# Swapping side chains on an antibody against a Rhizopus glutaredoxin domain

The starting design is an antibody Fv modelled against a glutaredoxin domain-containing protein from Rhizopus. Its heavy chain (VH) lies along a target helix, while its light chain (VL) covers that helix's beginning and the neighbouring surface. All structures and binding effects here are inferred by computation, not observed.

Target sequence: MSQTQATVEEIIKNNKVVIFSQPDSPYCEKAKNLLAQLNVQFFDVELPPKDVQQYLQEKTGQHDFPNIFINEQHIGGYNDLENLSRTEELPKLLNKS

Starting design: VH: QVQLVQSGAEVKKPGASVKVSCKGSGYTFTDFLIHWVRQAPGQRLEWIGEIFPNGGRTKYNQKFKGRVTLTVDISASTAYMELSSLRSEDTAVYYCARYEFSLYGGEGNMIWGQGTLVTVSS VL: DVVMTQSPLSLPVTPGEPASISCRSSQSLEYSDGPSFLNWYLQKPGQSPQLLIYGASIRASGVPDRFSGSGSGTDFTLKISRVEAEDVGVYYCMQDVKYPYTFGQGTKVEIK

Predicted structure:
């Protein structure tokens, strides 16, 4: 396991909600604002290094941001989070131990 | 009832500064991003920037870079927009606004303040 | 910046008749395969703007079903199936896909 892989997996394991993000993305801001409306705390990995970006793409198939994980599960980007938030699945996922 | 109530109209001279307030009520102020938008007479709406109250994270329209500062006072549930080095073309109605996401099958909405007229004249 | 262009800029209507407003963006407003982030606002005389449509086609809370939005990519349309007197005002399209967020010029709808 590479040092990059170990670091990313530790972040995902130790934080209920993780957003890998970039600062000039309205979609990243929309995702954060949606979670704030739900009173959900999140760990923000802003401007991840290129090796982290490559690992995330290999792990998830997703190369864009936001790249969102909840309870170690890959949610996807903003559209995926928003769609999930329209249902009862998001509260269930947030309450998983 | 969710409301955004803005400070009253202002008359300023060129070169001065103005600080418009936007007080939120009926909701948890720190949970929602506040947008600022202006409208000069007869002109289109123009986005100034946004601020997220918890932590004070901001984004600005580069058109206003160096002249606009967005801040919040969480204890007063109030957002502020300060515009410096005023010019006559800054004469406009200034609005604050807050978006509410559609959750659990609800519908999205946008709540606007009533607007604050800022007039810049010699 | 993304330039938003509305047509027509002035739209006199007879109550009970349909109305249609076009909005074109200088860049695609698509994000992945989700909805385009194109919004429509109505500003009635002397009032703050109010949200009518978001995500190109989704009606905001409390908006009557005579309002509908459509389009994707760069071309969007707002339709009012039967205009009522309270529908007068200036209609703006707005994109929130790229910073800075930008609005169209506005379309003034008024009764003939």
């Amino acid at each position: 396991m590479s040092q990059t892989q170990a670091t990313v997996e530790e972040i995902i394991k130790n934080n209920k909600v993780v957003i890998f993000s970039q600062p000039d993305s309205p979609y990243c801001e929309k995702a954060k604002n949606l979670l704030a409306q739900l009173n959900v705390q999140f760990f923000d990995v802003e401007l991840p290094p290129k090796d982290v970006q490559q690992y995330l793409q290999e792990k998830t198939g997703q190369h864009d941001f936001p790249n969102i994980f909840i309870n170690e599960q890959h949610i996807g980007g903003y559209n995926d989070l928003e769609n999930l938030s329209r249902t009862e699945e998001l509260p269930k996922l947030l309450n998983k131990s | 009832q969710v409301q955004l109530v803005q400070s009253g109209a202002e008359v300023k001279k060129p070169g001065a500064s103005v600080k418009v307030s936007c007080k939120g009520s009926g909701y948890t102020f720190t949970d929602f991003l506040i947008h600022w938008v202006r409208q000069a007479p007869g002109q289109r709406l123009e986005w100034i920037g946004e601020i997220f109250p918890n932590g004070g994270r901001t984004k600005y329209n580069q058109k206003f870079k160096g002249r606009v500062t967005l801040t919040v006072d969480i204890s007063a549930s109030t957002a502020y927009m300060e515009l410096s080095s005023l010019r006559s073309e800054d004469t406009a109605v200034y609005y604050c606004a807050r978006y509410e996401f559609s959750l659990y099958g609800g519908e999205g909405n946008m709540i606007w303040g009533q607007g604050t007229l800022v007039t810049v004249s010699s | 910046d993304v330039v938003m262009t509305q047509s027509p800029l002035s739209l006199p209507v007879t109550p009970g008749e349909p109305a249609s407003i076009s909005c074109r963006s200088s860049q695609s407003l698509e994000y992945s395969d989700g909805p385009s982030f194109l919004n429509w606002y109505l500003q009635k005389p002397g009032q703050s703007p109010q949200l009518l449509i978001y995500g190109a086609s989704i009606r905001a809370s409390g908006v009557p079903d005579r309002f509908s939005g459509s389009g994707s990519g760069t071309d969007f349309t707002l339709k009012i199936s039967r205009v009522e007197a309270e529908d007068v005002g200036v209609y703006y399209c707005m994109q929130d896909v790229k910073y800075p967020y930008t609005f169209g010029q506005g379309t003034k709808v008024e009764i003939k």

Numbering runs sequentially along each chain. Binder residues carry a VH or VL label, and unlabelled residues belong to the target.

In the starting pose, CDR-H3 reaches from the helix around N33 and Q37 across to S85 and R86. Light-chain aromatics surround P26, Y27 and Y78, and the binder forms salt bridges with D24, E29 and K30. Each trial modifies the current lead, meaning the best design so far.

## Trial 1: VH Y104->W + VL P35->Q

VH Y104 rests on P91 and shares a backbone hydrogen bond with S85, while VL P35 grazes N79. How is binding affected by enlarging both?

Prediction: Very negatively. No reliable pose emerges, so neither swap can be singled out. The starting design stays.

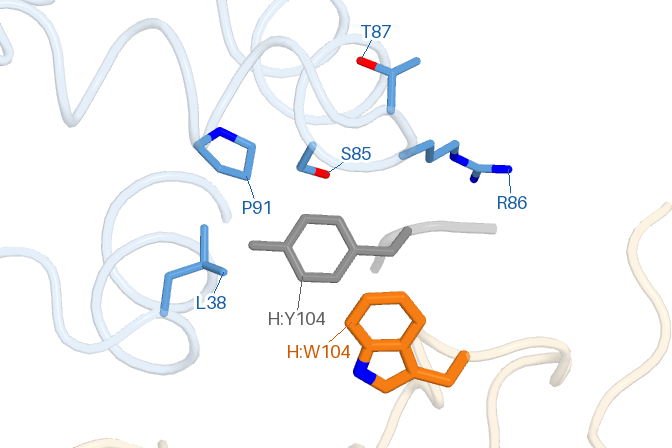
VH Y104->W overlaid on the earlier pose near S85 and P91, with the old side chain gray, the new one orange and target residues blue. These views use one predicted model apiece and draw its polar contacts as dashes; some don't hold up in repeat predictions, and the text doesn't count them.

## Trial 2: VH K59->R + VH Y99->E + VH F101->D

VH K59 bonds to P23 and D24, VH Y99 brushes Q37, and VH F101 nestles among K30, N33, L34, Q37 and Y78. What happens to binding with all three replaced?

Prediction: It probably deteriorates sharply. The binder has no dependable placement. Putting a carboxylate where a ring was packed is one plausible cause.

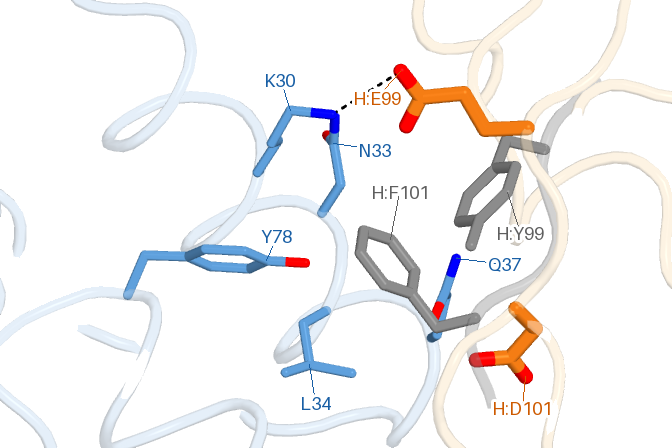
VH F101->D + VH Y99->E, with N33, L34, Q37 and Y78.

## Trial 3: VH S102->G

VH S102 only skims S85 and R86. Could removing its side chain weaken the interaction?

Prediction: Unlikely; it should strengthen it. The glycine still skims R86, and neighbouring VH L103 gains contact with L34, although VL Y31 loses Y78. Glycine's backbone freedom may let CDR-H3 settle more comfortably. This becomes the current lead.

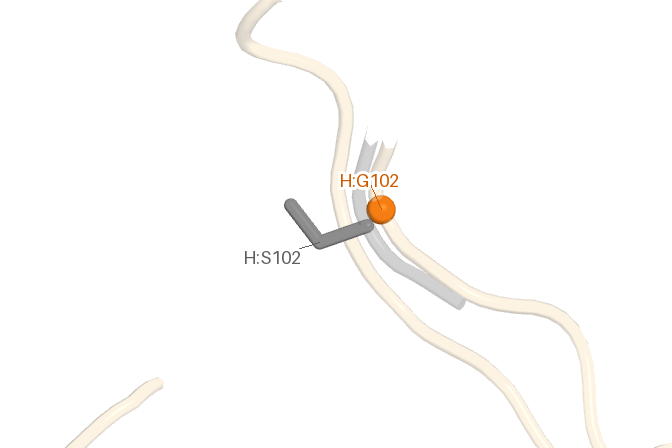
VH S102->G, with no target residue near enough to draw.

## Trial 4: VH F101->E

VH F101 lies between the helix and Y78, its backbone bonded to Q37. Does the binder attach better with glutamate here?

Prediction: No, it attaches less well. The glutamate finds no steady partner and the pose shifts, costing CDR-H1 its packing on N33, A36 and Q37 despite new hydrogen bonds. This site seems to favor a nonpolar ring over a charge.

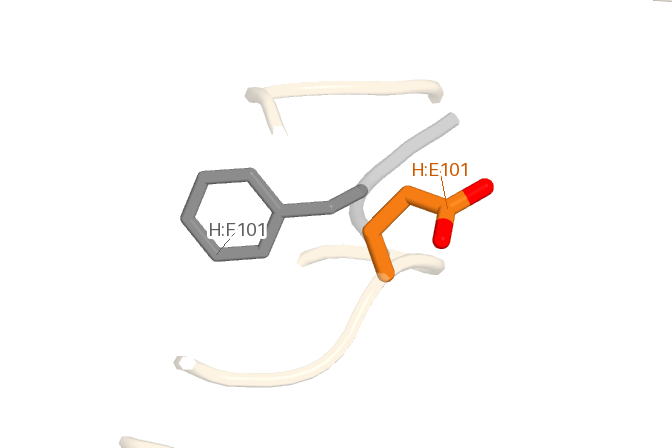
VH F101->E, with the old binder overlaid on the new pose and no target residue in range.

## Trial 5: VL Y31->H + VL S32->P + VL Y54->H

In CDR-L1, VL Y31 touches Y27 and bonds to the F65 backbone, and VL S32 bonds to D64. Framework residue VL Y54 has no steady contact. How do these swaps affect binding?

Prediction: Very negatively. The pose becomes uncertain. Proline removes a hydroxyl and constrains the backbone, which may disturb the loop, but the histidines could also contribute.

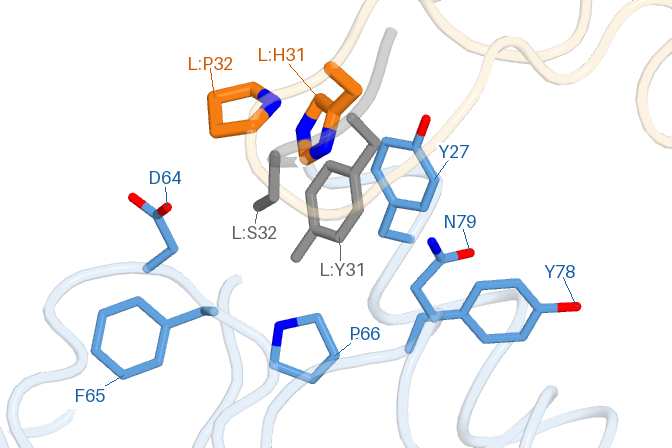
VL Y31->H + VL S32->P, with Y27, D64 and F65.

## Trial 6: VH Y104->W + VL V97->Y

VH Y104 meets L38, S85 and P91, while VL V97 in CDR-L3 sits against Y27. What happens to binding when both grow?

Prediction: It probably deteriorates badly, leaving no trustworthy pose. Crowding is possible at either site. This tryptophan has now appeared in two poor variants, but always with another swap.

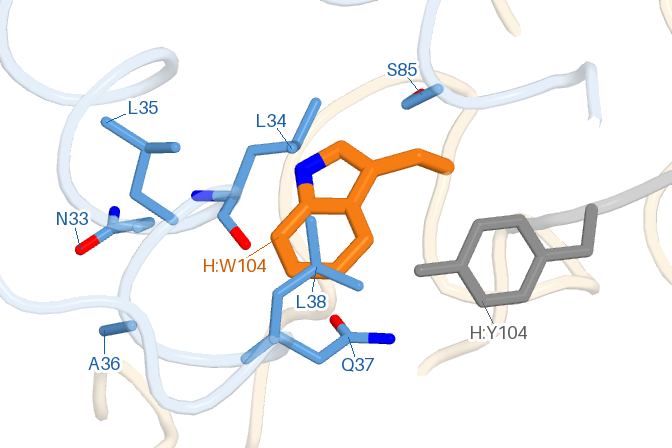
VH Y104->W overlaid on the earlier pose, with L34, Q37, L38 and S85.

## Trial 7: VH Y99->H + VL Y31->V + VL F37->N

VH Y99 grazes Q37. VL Y31 and VL F37 both press on Y27, and also reach F65 and Y78 respectively. Could these swaps weaken the interaction?

Prediction: Yes, they likely weaken it. Valine still touches Y27 and asparagine hydrogen-bonds to it, but their links to F65 and Y78 go, and histidine makes no steady contact. The new bond may be poor compensation for two aromatic rings.

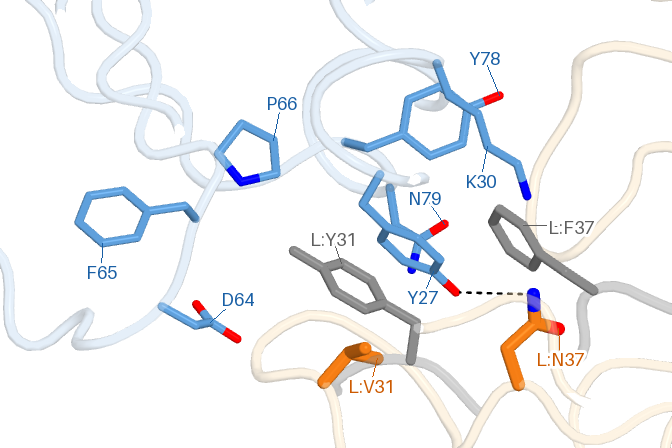
VL Y31->V + VL F37->N, with Y27, F65 and Y78.

## Trial 8: VH F101->N + VH L103->V

These CDR-H3 residues together cover Y78 and the helix face from K30 to L38. Does the binder attach better with smaller side chains?

Prediction: No, it attaches far less well. No clear pose remains, perhaps because the pair gives up too much nonpolar surface around L34.

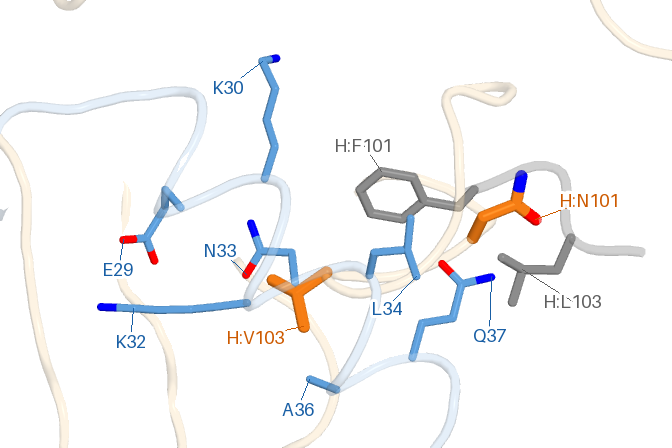
VH F101->N + VH L103->V overlaid on the earlier pose, with N33, L34 and Q37.

## Trial 9: VL I58->L + VL Y101->F

VL I58 in CDR-L2 just reaches R86, and VL Y101 in CDR-L3 leans on P26. How is binding affected by these two conservative swaps?

Prediction: Positively. Leucine and phenylalanine keep the same partners, so the contacts do not explain the gain. Both swaps enter the current lead.

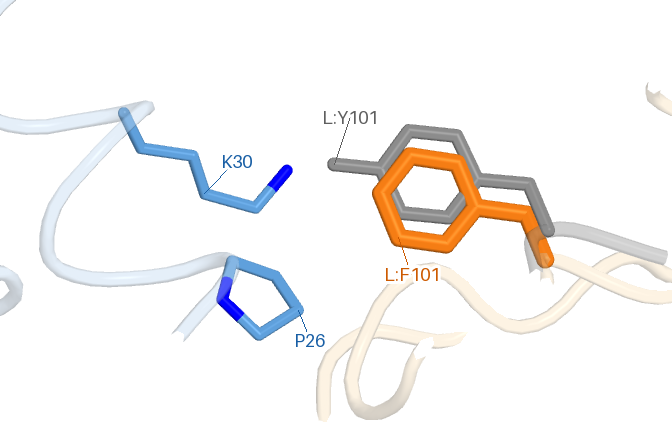
VL Y101->F beside P26 and K30.

## Trial 10: VH F52->V + VH F101->R

VH F52 in CDR-H2 covers A36, and VH F101 occupies its site by L34 and Y78. What happens to binding without these two rings?

Prediction: It probably deteriorates severely, with no convincing pose. Arginine may suit the site no better than the acidic residues did, though lost cover on A36 could also matter.

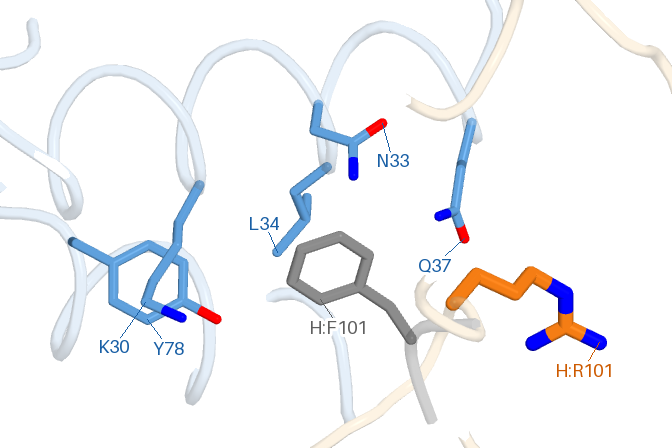
VH F101->R overlaid on the earlier pose, with K30, L34 and Y78.

## Trial 11: VH G108->D + VL P35->K + VL F101->Y

VH G108 has no steady contact, VL P35 brushes N79, and VL F101 rests on P26. Could adding two charges and restoring the tyrosine weaken the interaction?

Prediction: Unlikely; it should strengthen it. VH D108 forms a salt bridge with R86, while VL K35 forms one with E82 and hydrogen-bonds to N79. The tyrosine stays on P26. Complementary charges probably outweigh the aspartate's closeness to E82, although no swap is tested alone. All three carry forward.

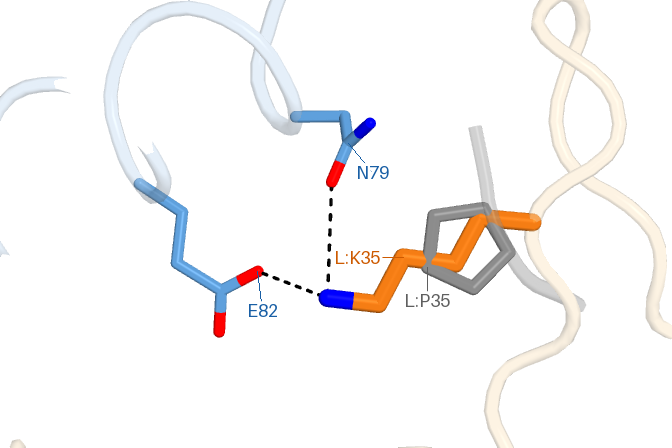
VL P35->K with N79 and E82.

## Trial 12: VL Y99->I

VL Y99 in CDR-L3 lies across D24, S25 and P26. Does the binder attach better with isoleucine?

Prediction: No, it attaches much less well. Isoleucine holds no steady contact, and CDR-L1 loses hydrogen bonds to D64 and Y78. A short, branched side chain apparently cannot span this stretch as tyrosine does.

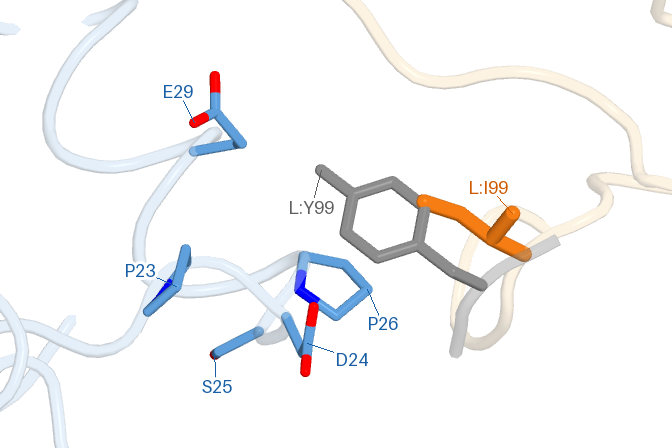
VL Y99->I with D24, S25 and P26.

## Trial 13: VH Y99->F

VH Y99, at the base of CDR-H3, makes only glancing contact with Q37. How is binding affected by deleting its hydroxyl?

Prediction: Very negatively. Phenylalanine has no steady contact, the pose shifts, and CDR-H1 loses packing along the helix. So faint a contact hardly explains this; the hydroxyl may instead support the binder's own loop structure.

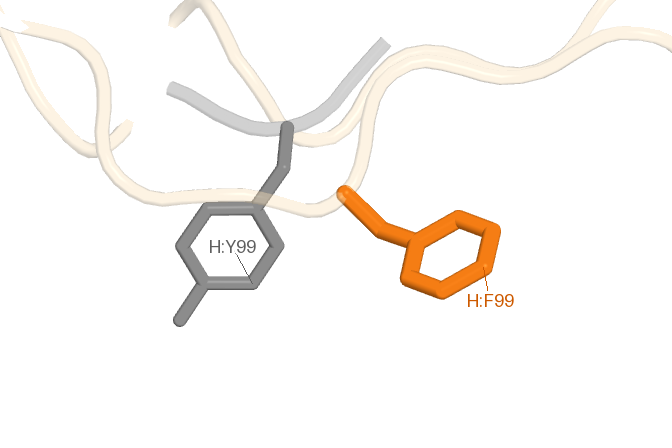
VH Y99->F, with the old binder overlaid on the new pose and no target residue close enough to show.

## Trial 14: VL Y99->H

VL Y99 covers D24 through P26. What happens to binding when it carries a smaller, more polar ring?

Prediction: It probably deteriorates greatly, and the binder cannot be placed reliably. Together with the isoleucine result, this suggests that tyrosine's reach and broad face matter here.

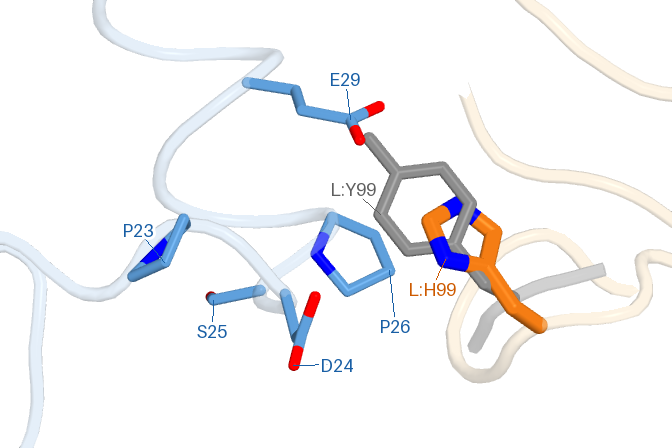
VL Y99->H beside D24, S25 and P26.

## Trial 15: VH Y104->N

VH Y104 touches L38 and P91, and its backbone bonds to that of S85. Could asparagine weaken the interaction?

Prediction: Unlikely; it should stay similar. The packing disappears, as do two hydrogen bonds elsewhere, but the backbone bond survives. The main chain seems to matter more here than the ring. The current lead keeps its tyrosine.

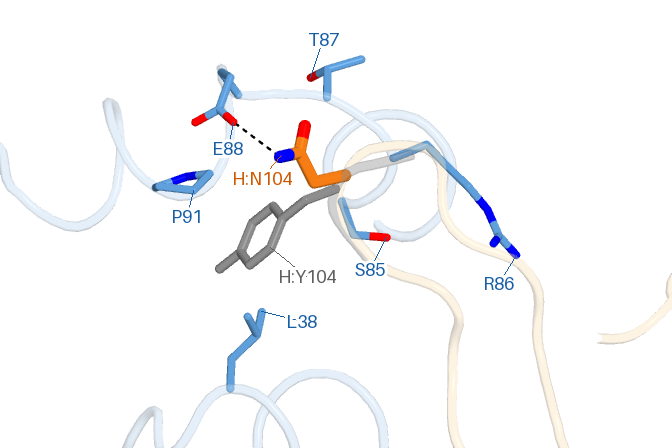
VH Y104->N with L38, S85 and P91.

## Trial 16: VH F101->Y + VL Y31->I

VH F101 contacts N33, L34, Q37 and Y78. VL Y31 now lies against Y27, Y78 and N79 and bonds to the Y78 backbone. Does the binder attach better after both swaps?

Prediction: No, it attaches less well. The new tyrosine bonds to the K30 backbone, while isoleucine keeps only Y27. Both positions let go of Y78, which may account for the decline.

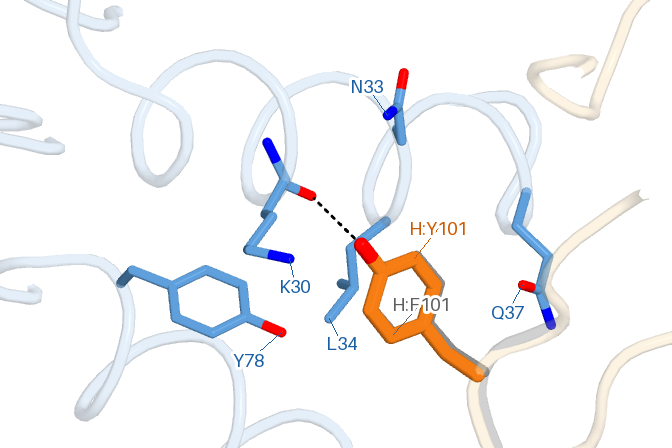
VH F101->Y among K30, L34, Q37 and Y78.

## Trial 17: VL V97->F

VL V97 tucks against Y27. How is binding affected by phenylalanine in its place?

Prediction: Very negatively. The ring leaves Y27 and merely skims P26, and VL Y31 loses its hold on Y78. There seems to be too little room for an aromatic, which also fits the tyrosine in trial 6.

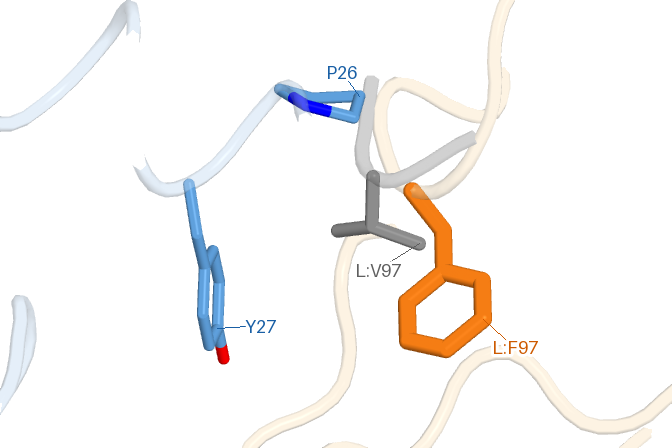
VL V97->F with P26 and Y27.

## Trial 18: VL Y31->W

VL Y31 spans Y27, Y78 and N79. What happens to binding with the larger tryptophan?

Prediction: It probably deteriorates. Tryptophan touches Y27 and F65 but gives up N79 and Y78, including the hydrogen bond. Extra ring area apparently cannot replace tyrosine's particular shape and bonding.

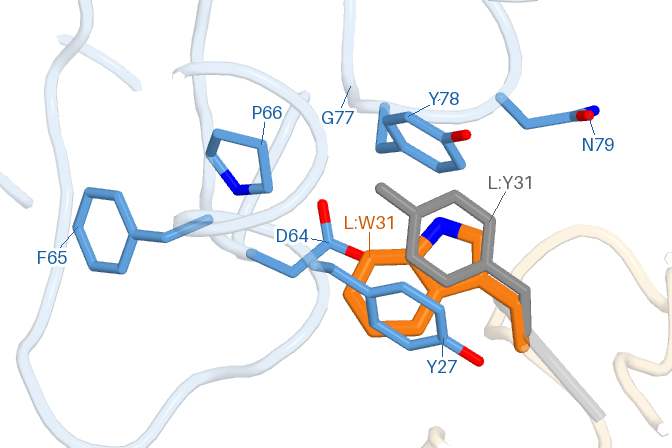
VL Y31->W with Y27, F65, Y78 and N79.

## VH S102->G + VH G108->D + VL P35->K + VL I58->L

The best design overall comes from trial 11 and is predicted to bind far better than the start. It carries these four swaps, since VL Y101->F is reversed along the way.

Final design: VH: QVQLVQSGAEVKKPGASVKVSCKGSGYTFTDFLIHWVRQAPGQRLEWIGEIFPNGGRTKYNQKFKGRVTLTVDISASTAYMELSSLRSEDTAVYYCARYEFGLYGGEDNMIWGQGTLVTVSS VL: DVVMTQSPLSLPVTPGEPASISCRSSQSLEYSDGKSFLNWYLQKPGQSPQLLIYGASLRASGVPDRFSGSGSGTDFTLKISRVEAEDVGVYYCMQDVKYPYTFGQGTKVEIK

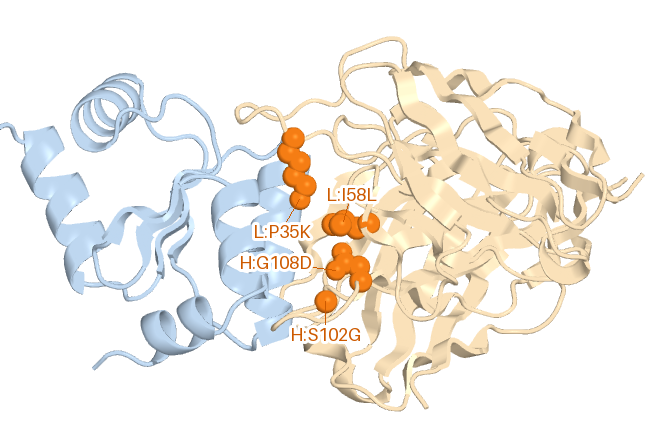
The final complex, with the target pale blue, the binder pale orange and side chains that differ from the start as orange spheres.

## What this target wants from a binder

The predictions favor well-fitted aromatics at three places: VH F101 against L34 and Y78, VL Y31 across Y27, Y78 and N79, and VL Y99 over D24 to P26. They also favor a compact VL V97 beside Y27 and a tyrosine at VH 99, even though that residue scarcely meets the target. VH L103 and VL F37 add nonpolar packing, though neither is tested alone.

Around E82 and R86, the preferred design offers complementary charges, with VL K35 and VH D108 arriving together. A glycine at VH 102 is predicted to help in the CDR-H3 stretch whose backbone bonds to S85 and R86, while VH 104 tolerates asparagine.

The predictions argue against a charge at VH 101, a bulky ring at VL 97, a shorter side chain at VL 99, losing the hydroxyl of VH Y99, and replacing VL Y31 with residues that fail to reach Y78.